# Tuning a helical minibinder against a DUF3127 protein

The target is a DUF3127 domain-containing protein from the Bacteroidota/Chlorobiota group: MNIKGKLVEKFETVQITETFKKREFIIQDNKNPEYPEYIKVELIQDKVDLLDSLNTGDEINVLINIKGRKWEDKEGTIKYFNSIQGWKIETETQSMSQENQPENINQEPEEDLPF

The starting design is an 86-residue minibinder: SRKMKLAKDLFEIFSNIVKIYGKDNSMFSYVDYFRDDVILKMKKYNLDDEYTKDELKFMIFEGLMYLQKKNEKKAREAILEYLGVQ

Predicted starting complex, target first:
């Protein structure tokens, strides 16, 4: 699942707990130019670094997971929660360059695999 | 008590999460990640085998919910209840 659009805002990485960090950004999807969509996407843990090489104005393709949680409280009230989690970001130049790179495509960070 | 010290540490963790997320409900999608931090604090007090993962998940969710509503009293009560401190 993916969102294509223009990177319009980058936020700073935030360390939320001792072991959990996130970084947010806004992508503008212009499929309908009269009604652009401004979509907030979250990157977590090591994926926060995906924004380091990107600038606002860049046209990007973000691969996402749509996360959903159901919660039932003690009183039987049910709530639903959604988030949009990014896990990979592609550019037109980066996609072409990855076909020419002999070593890694998009599944292996090199020697810095966190696990 | 070890459980009371743990409760204070957990309240601080949950308060910091809510301070960052505010009204953004996306924090509830990451309860499993926050549970990892809770387990680390529990290991500090040798309490990490006292509770099931589901008990911790419900405690985290309820604590965050009350803190988002700015109800610190109920958040503390929920943590103490799940930890069995009375």
């Amino acid at each position: 699942m993916n969102i294509k659009g223009k990177l319009v805002e980058k936020f700073e990485t935030v360390q939320i707990t001792e072991t959990f960090k996130k970084r947010e950004f806004i992508i503008q999807d212009n499929k309908n130019p009269e009604y652009p969509e401004y979509i907030k996407v979250e990157l977590i843990q090591d994926k926060v670094d995906l924004l380091d090489s990107l600038n606002t104005g860049d046209e990007i393709n973000v691969l996402i997971n749509i996360k959903g949680r159901k919660w039932e409280d003690k009183e039987g009230t049910i709530k639903y929660f959604n988030s949009i989690q990014g896990w990979k970001i592609e550019t037109e130049t980066q996609s072409m360059s990855q076909e020419n790179q002999p070593e890694n495509i998009n599944q292996e960070p090199e020697e810095d695999l966190p696990f | 008590s070890r459980k009371m010290k743990l409760a204070k540490d957990l309240f601080e963790i949950f308060s910091n999460i809510v301070k960052i997320y505010g009204k953004d409900n996306s924090m509830f999608s990451y309860v499993d990640y926050f549970r990892d931090d809770v387990i680390l604090k529990m290991k500090k007090y040798n309490l990490d085998d006292e509770y099931t993962k589901d008990e911790l998940k419900f405690m985290i969710f309820e604590g965050l919910m009350y803190l988002q509503k700015k109800n610190e009293k109920k958040a503390r009560e929920a943590i103490l209840e799940y930890l069995g401190v009375q």

The site lies mostly on the target's strands. Binder helix 1 rests on target V14, I16 and T17. Helix 2 runs across target F81, E42, I44 and F20 to the loop at E18 and T19, while helix 3 meets target W71 and F81. Charged target residues, including K40, R69 and K74, border these hydrophobic patches.

All structures and binding outcomes here are predictions, with no measured affinities behind them. Each variant is built on and compared with the best design so far, called the template.

## 1. N25Q + F34M + F58Y + F61L

Binder N25 lies against target F81, and F34 against target T17 and F20. Binder F58 and F61 share target W71, with F61 also reaching target F81.

The variant is less likely to bind, by the model, and is set aside. Q25 and Y58 keep their partners, but M34 loses target T17 and L61 loses target F81. Thinner packing may be responsible, though no mutation is isolated.

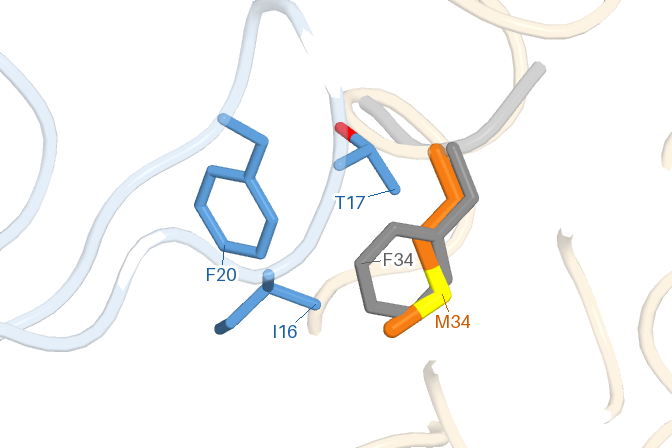
F34M, with the old side chain in gray, the new one in orange and target I16, T17 and F20 in blue. Dashes in these pictures mark polar contacts in a single prediction; some don't hold up in repeat predictions, and the text doesn't count them.

## 2. F61M

Methionine replaces the helix 3 phenylalanine that touches target W71 and F81.

The result is a predicted gain, and F61M enters the template. M61 keeps both partners, and binder M65 now reaches target W71, although binder K57 comes near the similarly charged target R69. A flexible side chain may let the helix settle better against the aromatic pair.

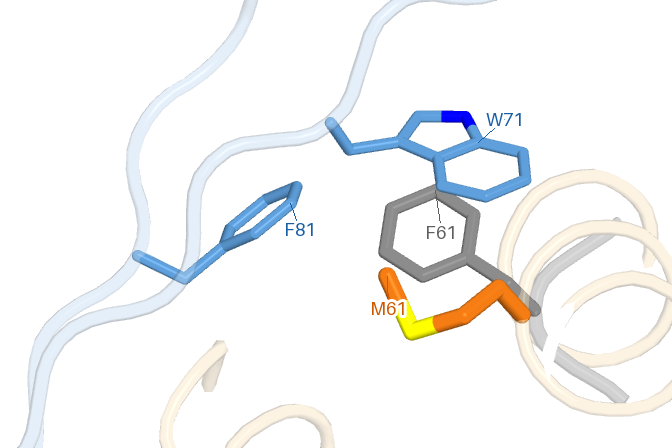
F61M beside target W71 and F81.

## 3. F28W

Binder F28, on helix 2, leans on target F81 and hydrogen-bonds through its backbone to target R69. Tryptophan enlarges the ring.

This is predicted to be damaging, so F28 stays. W28 touches target W71 as well as F81, but the binder shifts, separating its F58 from target W71 and its E81 from target K74. The extra bulk seems to cost more than it adds.

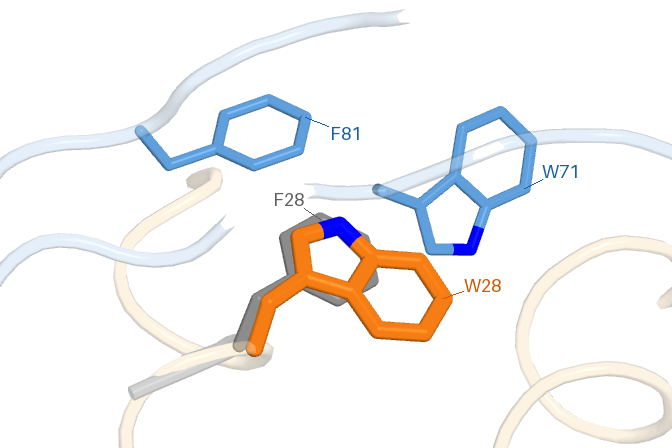
F28W with target W71 and F81.

## 4. M65Q

On helix 3, M65 contacts target W71. Glutamine is similar in length but polar.

The mutation is predicted to be tolerated, with no clear benefit, and the template keeps M65. Q65 still meets target W71, suggesting that this contact does not strictly need a hydrophobic residue.

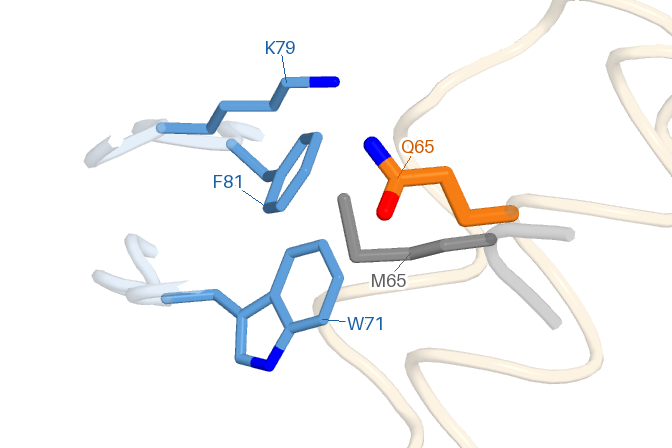
M65Q near target W71, K79 and F81.

## 5. S26H

Binder S26, early in helix 2, hydrogen-bonds to target E42 and sits against target S83. Here it becomes histidine.

A predicted loss leaves the template unchanged. H26 bonds instead to the backbone of target N82, and binder D24 loses its salt bridge to target K40. The ring may be too large to preserve the local polar network.

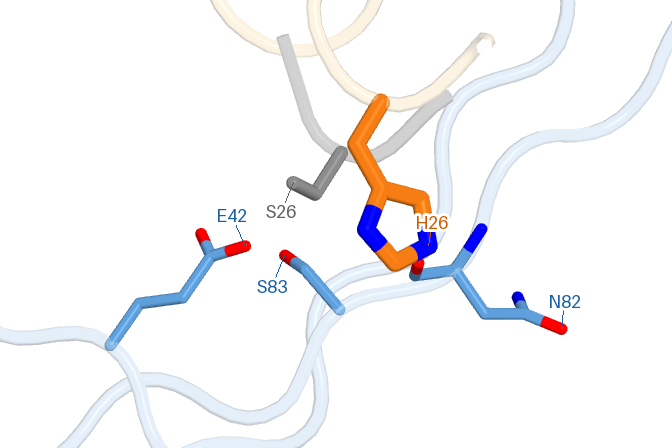
S26H among target E42, N82 and S83.

## 6. N25F

Phenylalanine replaces N25, which rests on target F81 at the start of helix 2.

By the model, binding becomes less likely, so N25 remains. F25 touches the same target residue, and the contacts do not explain the loss. Placing one aromatic ring beside another is no guarantee of improvement.

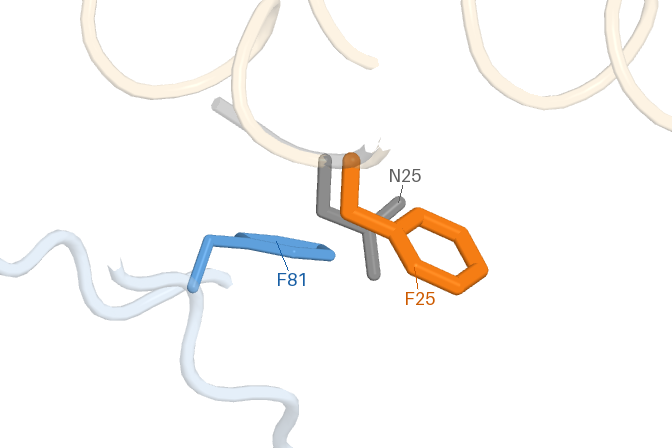
N25F next to target F81.

## 7. F28V + Y30F + F58Y + E62H

Binder F28 contacts target R69 and F81, while Y30 lies across target F20, E42 and I44 and hydrogen-bonds to E42. On helix 3, F58 touches target W71 and E62 pairs with target K74.

The predicted loss is large, and none is kept. V28 and F30 retain their packing but lose the hydrogen bonds. Y58 has no stable contact, and H62 gives up the salt bridge. Losing these polar links together probably matters, but their shares cannot be separated.

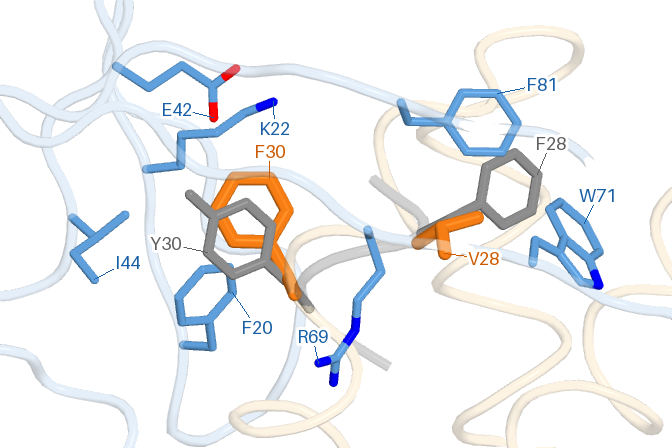
Y30F and F28V with target F20, E42, I44, R69 and F81.

## 8. D24Y

Binder D24, in a loop, forms a salt bridge with target K40 but also sits near the acidic target E24 and E42. Tyrosine removes its charge.

The swap is predicted to be damaging and is dropped. Y24 only grazes target K40. The salt bridge may outweigh the nearby repulsion, or the ring may simply fit poorly.

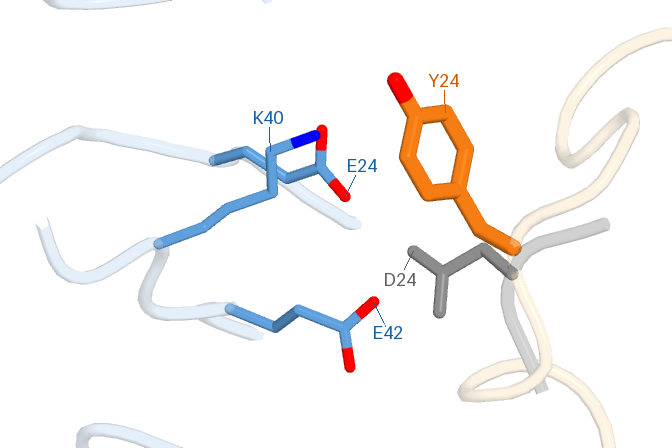
D24Y near target E24, K40 and E42.

## 9. S29N

On helix 2, S29 hydrogen-bonds to target S83. Asparagine puts an amide in place of its hydroxyl.

This variant is more likely to bind, by the model, and becomes the template. N29 nestles against target K67 and F81 and bonds to the target backbone at R69 and F81. Binder M65 also reaches target F81. The amide's longer reach, with separate donor and acceptor groups, plausibly suits exposed strand backbone.

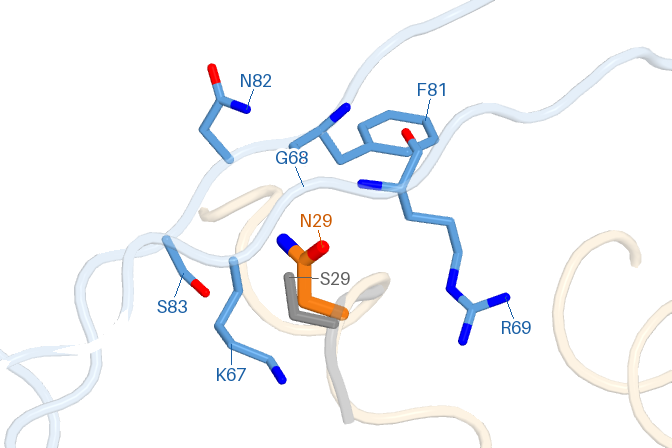
S29N among target K67, R69, F81 and S83.

## 10. F28S + V31M + D32K + D37E

All four lie on helix 2. F28 contacts target F81 and R69, V31 skims that arginine, and D32 forms a salt bridge with it. D37 hydrogen-bonds to target T17, E18 and T19.

Together they are predicted to be severely damaging, and the template stands. E37 keeps its hydrogen bonds, but M31 and K32 make no lasting contact. S28 touches target W71 instead, and binder N29 loses target F81. Uncovering that ring and placing a positive charge near target R69 are both plausible causes.

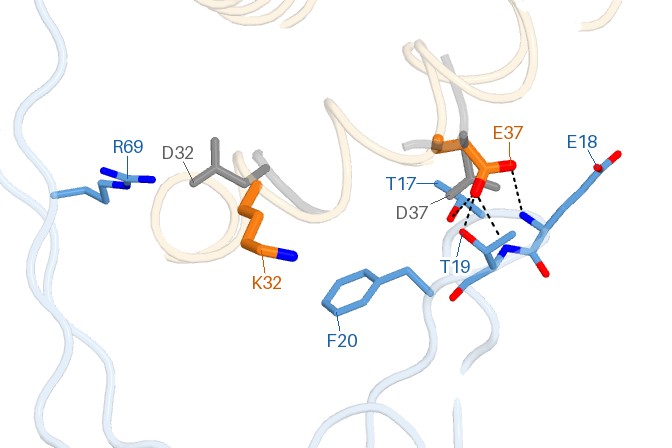
D37E and D32K with target T17, E18, T19 and R69.

## 11. D54E + M61Y + M65F + Y82I

Binder M61 and M65 both cover target W71 and F81, and M61 also meets target R69. Binder D54 has no stable contact, and Y82 only brushes target K74.

Predicted binding is about the same, so the set is not adopted. Y61 touches target W71 and F65 touches target W71 and K79, while E54 and I82 make no lasting contact. Binder N29 and F58 gain packing, which may offset what is lost at target F81.

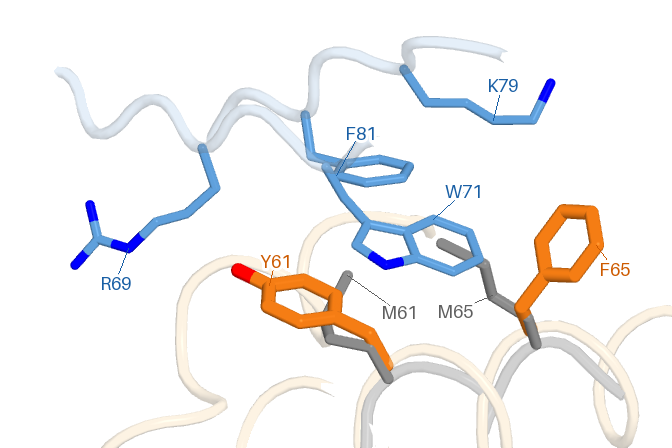
M61Y and M65F beside target R69, W71, K79 and F81.

## 12. S26T

Threonine adds a methyl group to binder S26, which bonds to target E42 and touches target S83.

The change is predicted to be neutral, and the template keeps serine. T26 preserves both contacts and adds packing against target E42, while binder K41 loses a salt bridge to target E18. A small residue with a hydroxyl appears sufficient here.

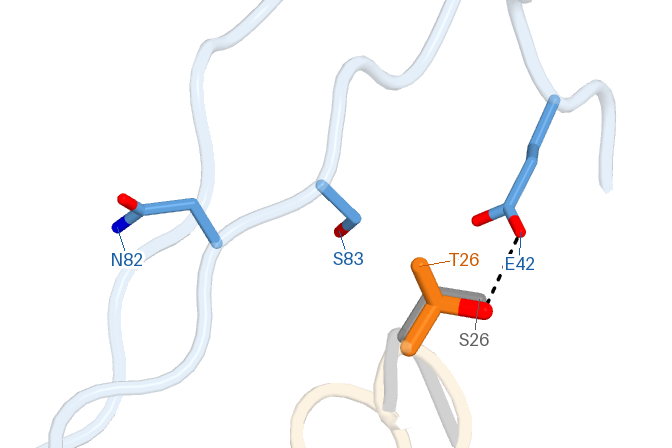
S26T with target E42, N82 and S83.

## 13. F58D

Binder F58 lies against target W71. Aspartate replaces its ring with a short, charged side chain.

This is predicted to be advantageous and joins the template. D58 hydrogen-bonds to target W71, presumably at the indole NH, and binder N29, F34 and M65 gain packing. Tryptophan offers a polar edge as well as a hydrophobic face, and this position may be better placed to use the edge.

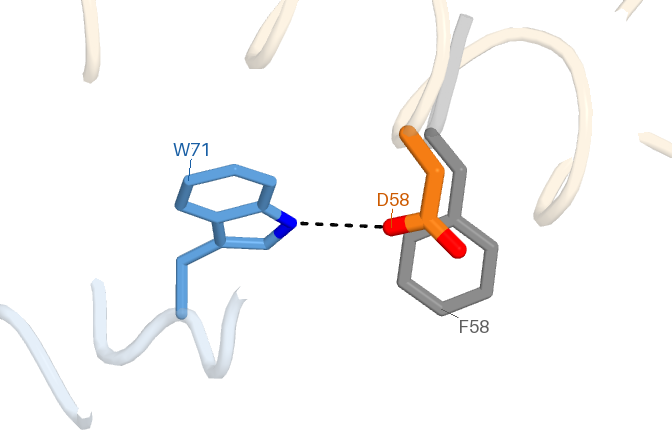
F58D next to target W71.

## 14. I20Q + F34L + D36F + D37H

Binder I20 covers target V14 and I16, and F34 covers target T17 and F20. Binder D36 scarcely reaches target T19, whereas D37 hydrogen-bonds along target T17 to T19.

By the model, this variant is far less likely to bind, and it is discarded. Q20 loses target I16, L34 makes only glancing contact, and F36 finds target F115. H37 keeps none of the aspartate's hydrogen bonds. This end of the interface probably loosens, though no single mutation can be blamed.

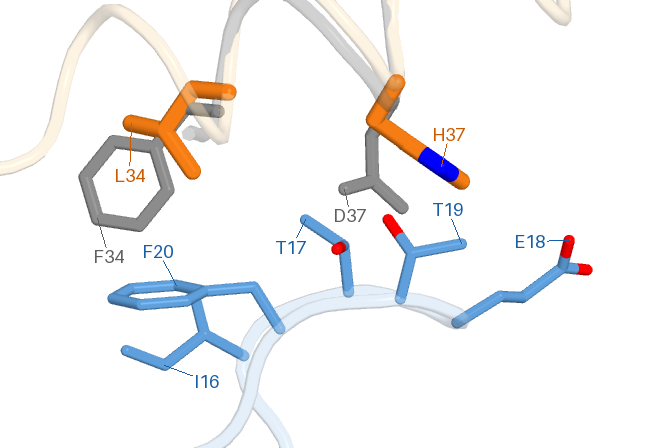
D37H and F34L along target I16 to F20.

## 15. S26T

Threonine again replaces S26, the partner of target E42 and S83, now in a template carrying D58.

Predicted binding holds level, and serine stays. T26 keeps the hydrogen bond and fits against both target residues, again suggesting that the two side chains are interchangeable.

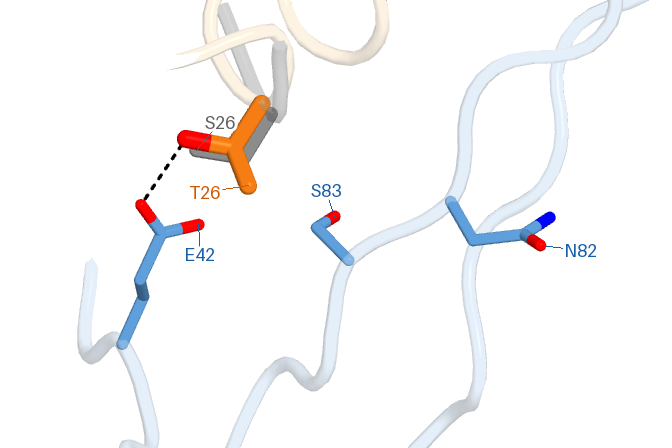
S26T beside target E42, N82 and S83.

## 16. F34L

Leucine is now tried alone at binder F34, which spans target T17 and F20.

A predicted loss follows, so F34 is retained. L34 holds target F20 but loses T17, as methionine did in variant 1. The broad ring seems necessary to cover both.

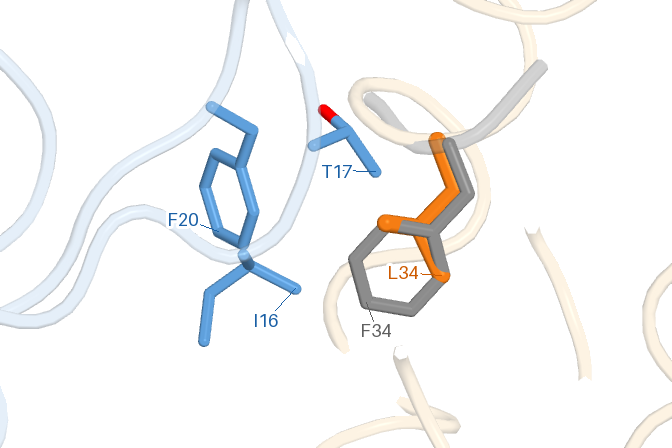
F34L near target I16, T17 and F20.

## 17. I13L + S26T + D36K + K57D

Binder I13 and D36 lightly brush target T17 and T19, respectively. S26 bonds to target E42, and K57 sits near the positive target R69.

The combination is predicted to be advantageous, and all four are kept. L13 settles on target T17, T26 keeps its hydrogen bond, and K36 remains peripheral. D57 forms a salt bridge with target R69, which loses its bridge to binder D32. Turning repulsion into attraction is a plausible contributor, as is the added packing, but neither is tested alone.

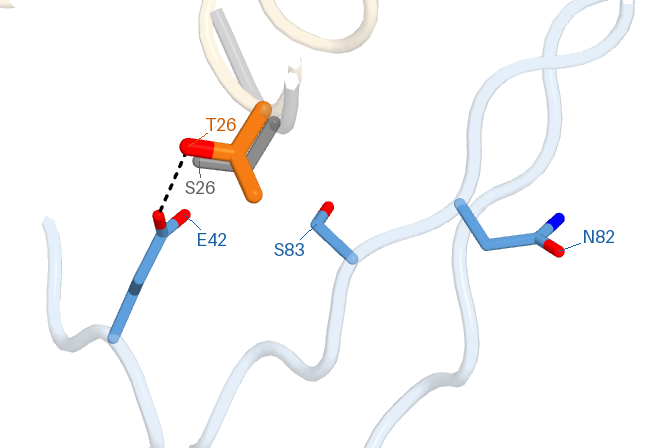
S26T shown with target E42, N82 and S83.

## What the predictions favor

The best design overall is variant 17: SRKMKLAKDLFELFSNIVKIYGKDNTMFNYVDYFRKDVILKMKKYNLDDEYTKDELDDMIMEGLMYLQKKNEKKAREAILEYLGVQ

It carries I13L + T26 in place of S26 + S29N + D36K + K57D + F58D + M61 in place of F61 and, by the model, is far more likely to bind than the start.

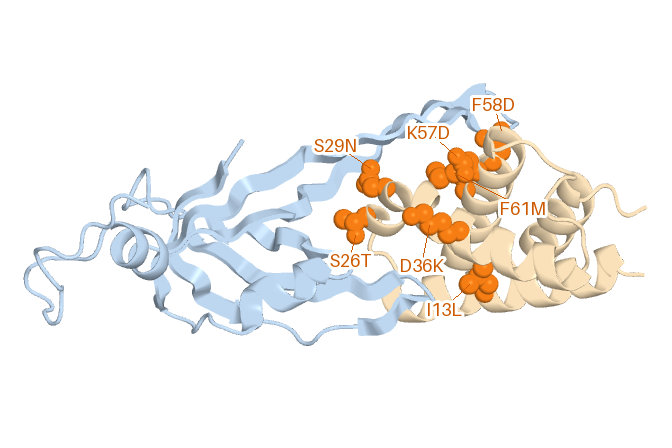
The final complex, with the target in pale blue, the binder in pale orange and side chains that differ from the start as orange spheres.

Binder helix 2 carries much of the interface. The predictions favor phenylalanine at 28 against target F81 and at 34 across target T17 and F20, serine or threonine at 26 for target E42, and asparagine at 29 for the target backbone. Binder Y30 and D37 also look worth keeping for their hydrogen bonds, though both are changed only in groups.

On helix 3, the model prefers flexible methionine at 61 over target W71 and F81, and a hydrogen-bond acceptor, aspartate, at 58. Position 65 is more forgiving. Acidic binder residues at 24, 57 and 62 complement target K40, R69 and K74, and hydrophobic residues on helix 1 cover target V14, I16 and T17.

The predictions argue against extra bulk at binder positions 25, 26 and 28, smaller side chains at 34, and mutations that remove hydrogen bonds or salt bridges without replacing them.